# Substitutions in a helical minibinder against a Bacillus RNase H domain

The binder covered a mixed surface on an RNase H type-1 domain-containing protein from Bacillus. At one end lay a cluster of acidic side chains, bordered by asparagines and an arginine. At the other, a loop displayed a tryptophan, a proline and a tyrosine.

Target sequence: MKYKMNWLYKTKHGLQTELITDYMSMEEALQFAVDFEKTGRVKELVFYDEMGAEWTLKEMKKLSKQVEEDPQEIRIYFDGGYDIETKEAGLGICVYYKKGKKVYRVRRNAYIEGIYDNNEAEYAALLYGMDVVEELGIKYESVTLYGDSQVVLQQLAGQWPCYDEHLNHYLDQIEQKAKQMKLKLVCEPVTRKQNKEAHQLATQALEGTPIDSHKEVTE

Starting minibinder, 88 residues: SNEQVQRDFAELDVLARQLEEALRQGDVAAFIAYYNEAQRILGELQKAKQAAEDAGGSLSEADKQRLADNIAYFGAEAQYLDRQAKAQ

Computed backbone of the complex, before any changes:
Amino acid sequence: MKYKMNWLYKTKHGLQTELITDYMSMEEALQFAVDFEKTGRVKELVFYDEMGAEWTLKEMKKLSKQVEEDPQEIRIYFDGGYDIETKEAGLGICVYYKKGKKVYRVRRNAYIEGIYDNNEAEYAALLYGMDVVEELGIKYESVTLYGDSQVVLQQLAGQWPCYDEHLNHYLDQIEQKAKQMKLKLVCEPVTRKQNKEAHQLATQALEGTPIDSHKEVTE
Amino acid sequence: SNEQVQRDFAELDVLARQLEEALRQGDVAAFIAYYNEAQRILGELQKAKQAAEDAGGSLSEADKQRLADNIAYFGAEAQYLDRQAKAQ
């Protein structure tokens, strides 16, 4: 949505005229509004959206604050580490999101038993990342899924069928969560180097080191 | 290990033949069993690739290409069967 401003300009001597801007982003419009107010020449300032709705500066600031409070640009990095001898898996996930200009990261791992192959461990890690997204209250967003398992990403994207009932148990839950939260899932393959943190978290889980942190970060 | 990687590729070669025979015979249950086993082995090979990278190395370019080729092959065969089942 873009906005334009109608600035009722006043001179020191009380003359008034309307100045009208081009359409611009909300952020740009609010930056210009700050500069306009600094002149001391603002009798009135009105914002119009592309739908013709009228907004005050106070309403625009409130709307901007609400938008900044919504999580955006959601990214899940996931890795499942499987130990064939013990039938155990370490699950590692990193969830990144933005609120306004601030970036946040959730780091979690989990240890689970009764895992039968590497694909199942990867699916379990992804489902765990979806649980975090659900806990964050994220809805109506695109979520990018970064993984280094082509089997899992292709099956999730619907490019390859998944006939294994055990794997479908995880796939169905992931799809159900995405549907309930109105998420659009976007699968992105990454190299091992790009997924290093999720892998380290999965390894730490297998070594008995639980991680659960939620911090503002600098990318 | 490199020996395990080569055994896994050899097993995929056998599974590809078995899967093609199951498709030709119309044996859907056998096809699914061979496909599921192939997908499990592909998961192991992807982890073997990752383990090599973690150790500061890499699978050979030939083995990386062979893995990619097998992934595409088994995916395409299963897509074909799935389309045939839905057309009924």

Binder helix 2 ran from the target's aromatic loop (W160, P161, Y163) to its acidic cluster (D79, E122, D148), while helix 3 flanked the loop. Every structure and binding outcome described here came from computation, and none from experiment. Each mutant was made from, and compared with, the current lead, meaning the best design up to that point.

## 1. Q39L and R40Y

Predicted affinity rose sharply with Q39L and R40Y in helix 2. L39 kept the backbone hydrogen bond to target N119 and the contact with V151, and also reached W160. Y40, like the arginine, lay against target D117. Leucine plausibly suited its nonpolar neighbours better than glutamine, although neither substitution was tested alone. Both were carried forward.

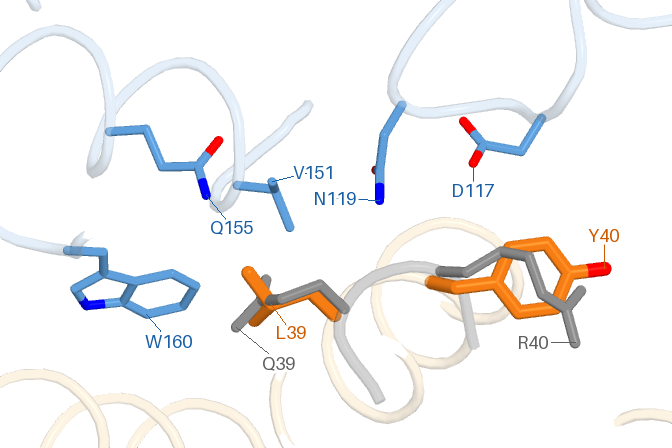
Q39L and R40Y near target D117, N119, V151 and W160, with old side chains gray, new ones orange and target residues blue. Here and below, any dashes link polar atoms that lie close in one sampled model; some don't hold up in repeat predictions, and the text doesn't count them.

## 2. Y35I and Q46T

Y35I with Q46T was predicted to weaken binding greatly. In the current lead, Y35 rested on target P161 and Y163 and hydrogen-bonded to the P161 backbone, while binder Q46 bonded to the target backbone at D148 and Q150. The mutant could not be placed reliably, so it was only an inference that these shorter, branched side chains fell short of their partners.

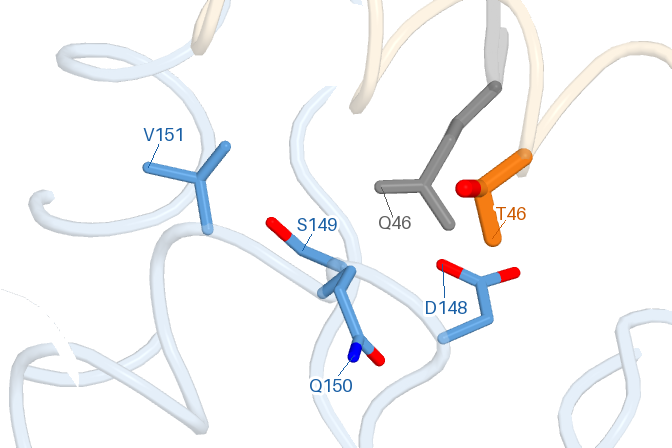
Q46T beside target D148, S149, Q150 and V151.

## 3. Q46K and I71V

The Q46K and I71V mutant was predicted to bind far worse, and its position on the target was uncertain. Lysine cannot both donate and accept hydrogen bonds as glutamine's amide does. In helix 3, valine shortened a side chain that had touched target Q150 and W160. Either change could have been responsible.

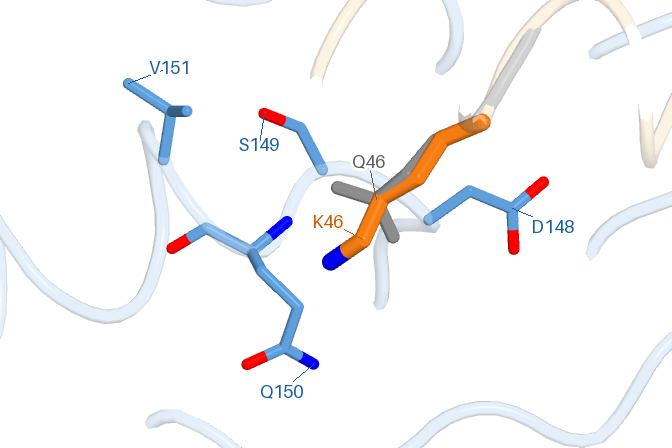
Q46K, superimposed on the earlier design's pose, near target D148 and Q150.

## 4. Q50Y

Q50Y left predicted binding essentially unchanged. The helix 2 glutamine had touched target D148 and hydrogen-bonded to it, whereas tyrosine kept only the packing. Its broad ring may have compensated for the lost bond. The current lead was retained.

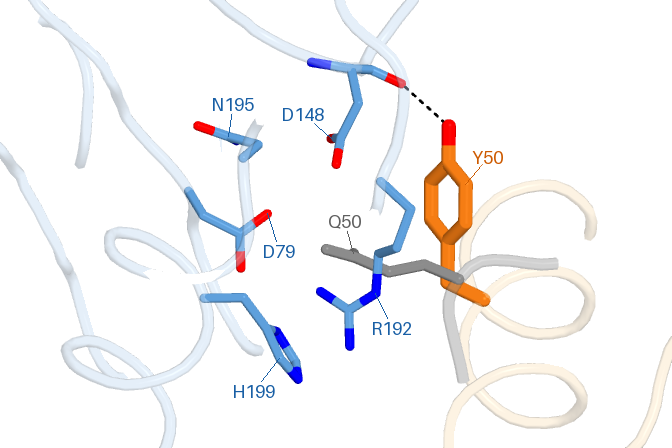
Q50Y among target D79, D148, R192 and H199.

## 5. I71M

With I71M, predicted affinity held roughly steady. Methionine met target Q150 and W160 as isoleucine had, suggesting that either hydrophobic side chain could cover this patch. Nearby contacts shifted, but the mutant was not adopted.

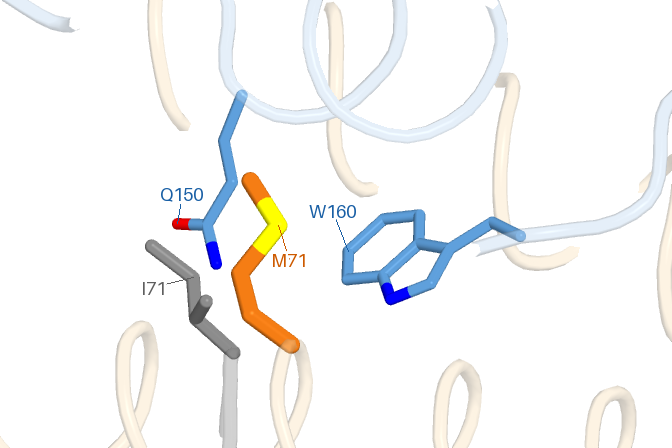
I71M against target Q150 and W160.

## 6. Y40F and A78E

Together, Y40F and A78E were expected to hurt binding severely. No dependable model of the complex emerged. Phenylalanine removed only a hydroxyl from the residue facing target D117, whereas glutamate put bulk and charge where the helix 3 alanine had met target P161. Crowding at the proline was a plausible but unproven cause.

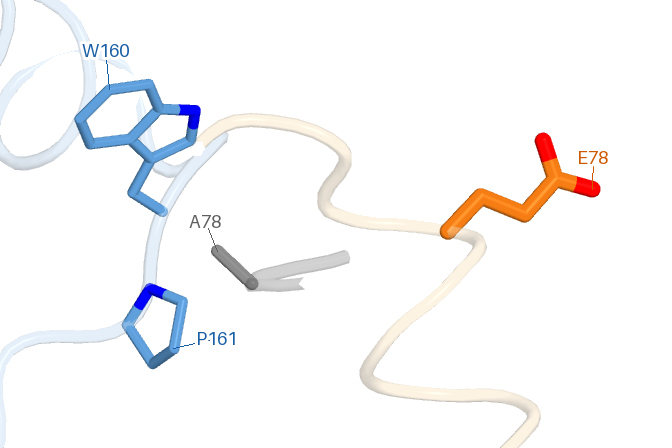
A78E, overlaid on the earlier design's pose, beside target W160 and P161.

## 7. Y35I and Q79E

Predicted affinity fell steeply with Y35I and Q79E, and the bound arrangement was again unresolved. Binder Q79 had only grazed target Q159, while binder Y35 had provided both ring packing and a hydrogen bond. A second large loss involving Y35I cast suspicion on it, although the added negative charge could also have contributed.

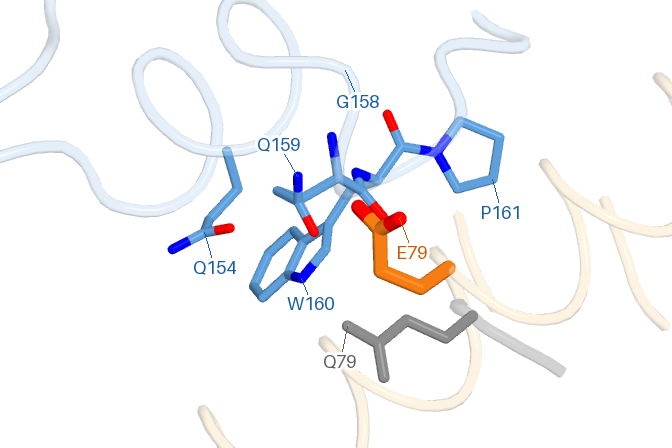
Q79E, placed on the earlier design's pose, near target Q159, W160 and P161.

## 8. Y40R and Q50Y

Combining Y40R with Q50Y improved predicted binding. The restored R40 lay against target D117. Y50 now hydrogen-bonded to the backbone of target D148 and touched both that residue and R192. Because Q50Y alone had been neutral, arginine's positive charge beside an aspartate may have helped, or the pair may have acted jointly. This mutant became the current lead.

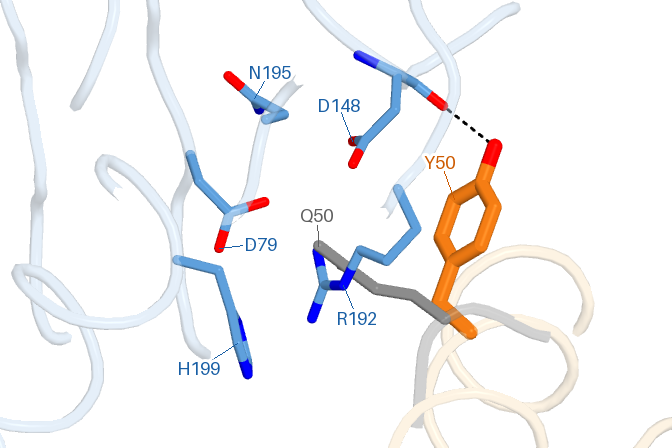
Q50Y with target D148, R192, N195 and H199.

## 9. I71M and A85L

I71M and A85L, both in helix 3, were predicted to strengthen binding. M71 preserved the contacts with target Q150 and W160. Where alanine had lacked a steady partner, L85 brushed target Y163, which also gained a hydrogen bond from binder D82. The earlier neutrality of I71M pointed towards A85L, though that comparison involved a different background. Both substitutions were kept.

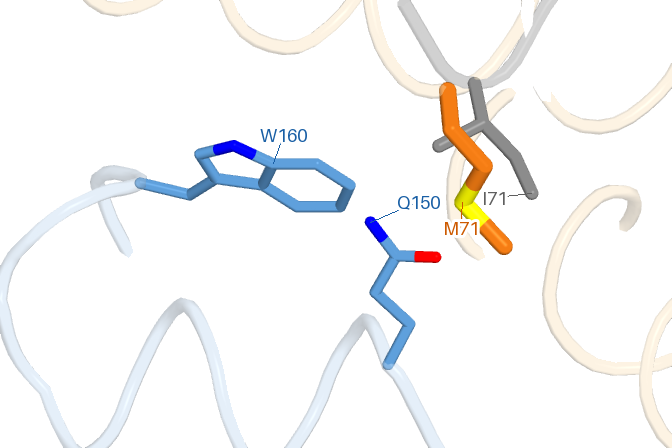
I71M alongside target Q150 and W160.

## 10. D82I

Predicted binding was reduced by D82I. The helix 3 aspartate had touched target P161 and hydrogen-bonded to Y163, but isoleucine merely rested against Y163. Binder Q79 also lost its packing with target Q159. Extra hydrophobic surface apparently did not repay these losses, and D82 stayed.

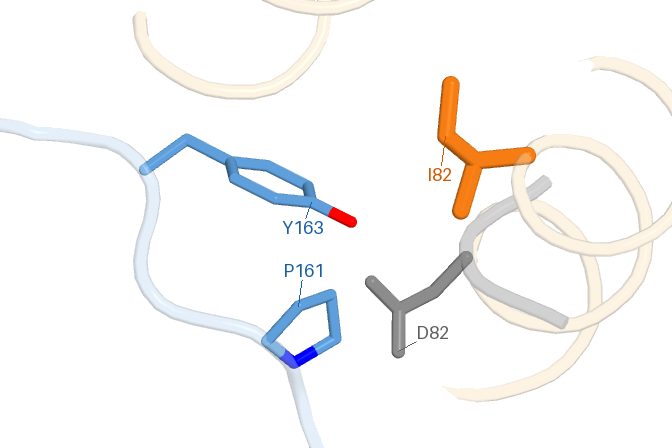
D82I next to target P161 and Y163.

## 11. K47R and Y50H

K47R with Y50H made little difference to predicted affinity. K47 had formed salt bridges with target D79, E122 and D148 and a hydrogen bond to the G80 backbone, while arginine retained only the packing against target N118. H50 touched target D148 and R192. The contacts did not explain why losing those salt bridges cost so little. Neither substitution was kept.

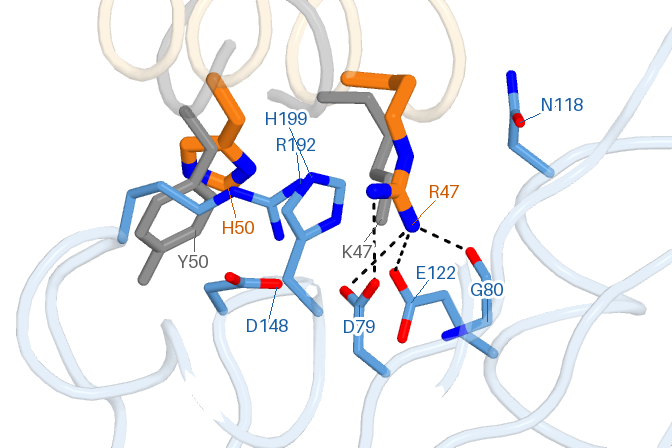
K47R and Y50H among target D79, N118, E122, D148 and R192.

## 12. I32F

The I32F mutant was predicted to bind about as well as the current lead, which it did not replace. Both side chains reached from helix 2 to target Y163, so an aromatic ring seemed to offer no advantage over an aliphatic group.

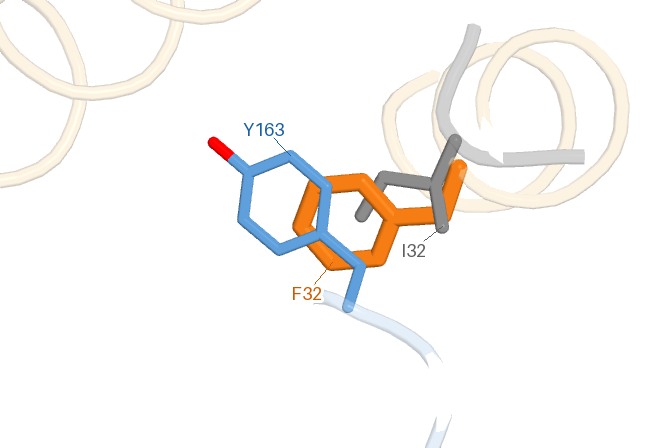
I32F beside target Y163.

## 13. R40Y and E44A

After R40Y and E44A, predicted binding was effectively unchanged. Y40 maintained contact with target D117, while A44 gave up glutamate's hydrogen bond to target N118 and scarcely reached it. That bond may have been dispensable, or the two effects may have cancelled. The current lead stood.

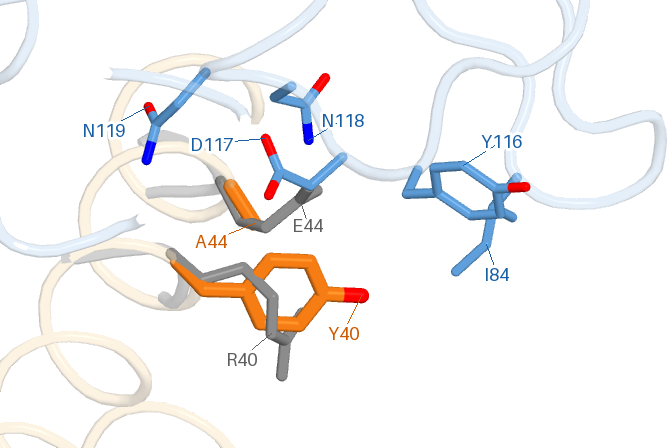
R40Y and E44A near target Y116, D117 and N118.

## 14. A78G

A78G raised predicted affinity. Alanine had sat against target P161, whereas glycine only skimmed P161 and Y163. Binder L81 gained contact with target Y163, although binder D82 lost its hydrogen bond to that tyrosine. Glycine usually destabilizes helices, but removing the methyl group may have let helix 3 settle closer to the loop. The substitution was carried forward.

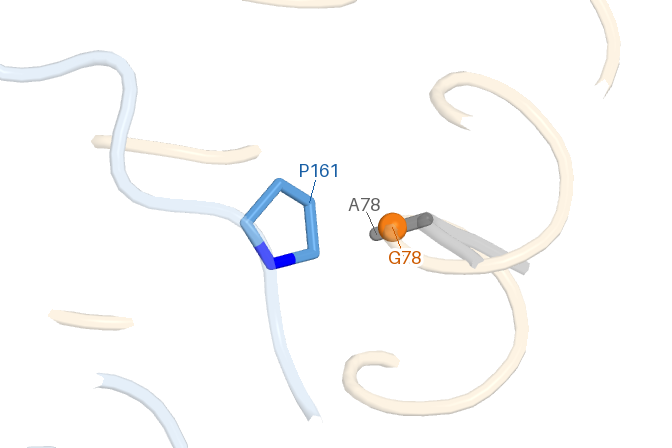
A78G opposite target P161.

## 15. L39S and G43E

A large fall in predicted affinity followed L39S and G43E. Serine replaced leucine's packing against target V151 and W160 with glancing contacts. E43 touched target N118 and N119 and hydrogen-bonded to S149, but brought its negative charge near target E122. Binder E44 also lost its bond to target N118. Lost hydrophobic contact and charge repulsion were both credible causes.

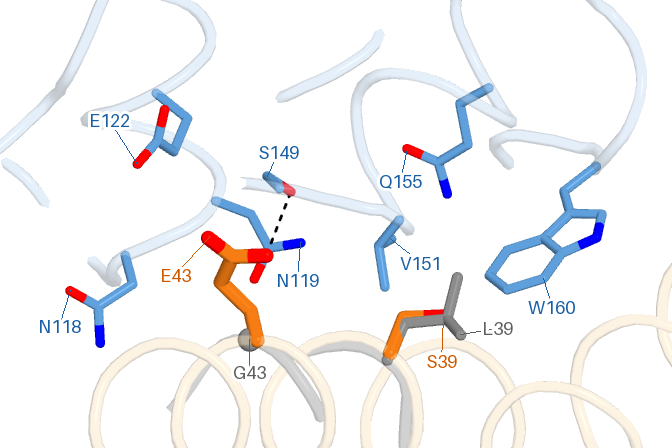
L39S and G43E among target N118, E122, S149, V151 and W160.

## 16. R40H and G78L

R40H and G78L were expected to hurt binding greatly, even though H40 gained a hydrogen bond to target D117. L78 found no stable partner, and binder M71, Q79 and L81 lost contact with target V151, W160 and Y163, respectively. Bulk at position 78 may have displaced helix 3, consistent with the other variants there, although a cost from histidine could not be excluded.

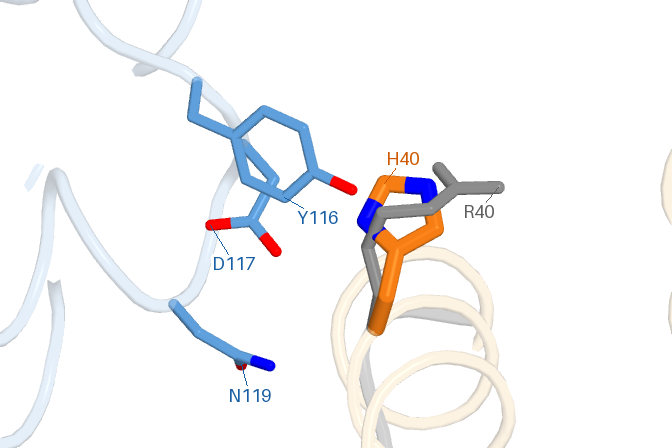
R40H near target Y116, D117 and N119.

## The final design and the target's preferences

Mutant 14 was the best overall and was predicted to bind far better than the starting design, from which it differed by Q39L, Q50Y, I71M, A78G and A85L.

Final sequence: SNEQVQRDFAELDVLARQLEEALRQGDVAAFIAYYNEALRILGELQKAKYAAEDAGGSLSEADKQRLADNMAYFGAEGQYLDRQLKAQ

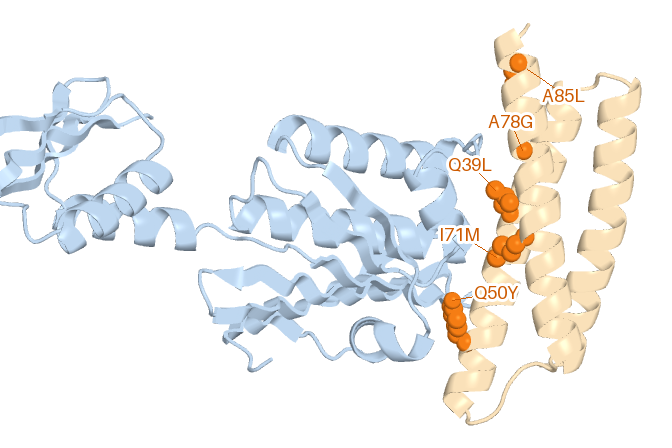
The final complex, with the target pale blue, the binder pale orange and side chains that differ from the start shown as orange spheres.

Around target V151 and the aromatic loop, the predictions favored hydrophobic coverage: leucine at binder position 39, methionine or isoleucine at 71, isoleucine or phenylalanine at 32, and leucines at 81 and 85. Opposite target P161, single substitutions supported glycine over alanine at 78 and aspartate over isoleucine at 82.

The favored designs also kept binder Y35 and Q46, both hydrogen-bonded to the target backbone. Binder K47 faced the acidic cluster, and binder Y50 and D54 met target R192. Positions 40, 44, 47 and 50 tolerated some variation, while 54 was never varied.

The predictions argued against short branched residues at 35, threonine or lysine at 46, serine at 39, an acid at 43, and bulk or charge at 78, although each of these warnings rested on paired substitutions.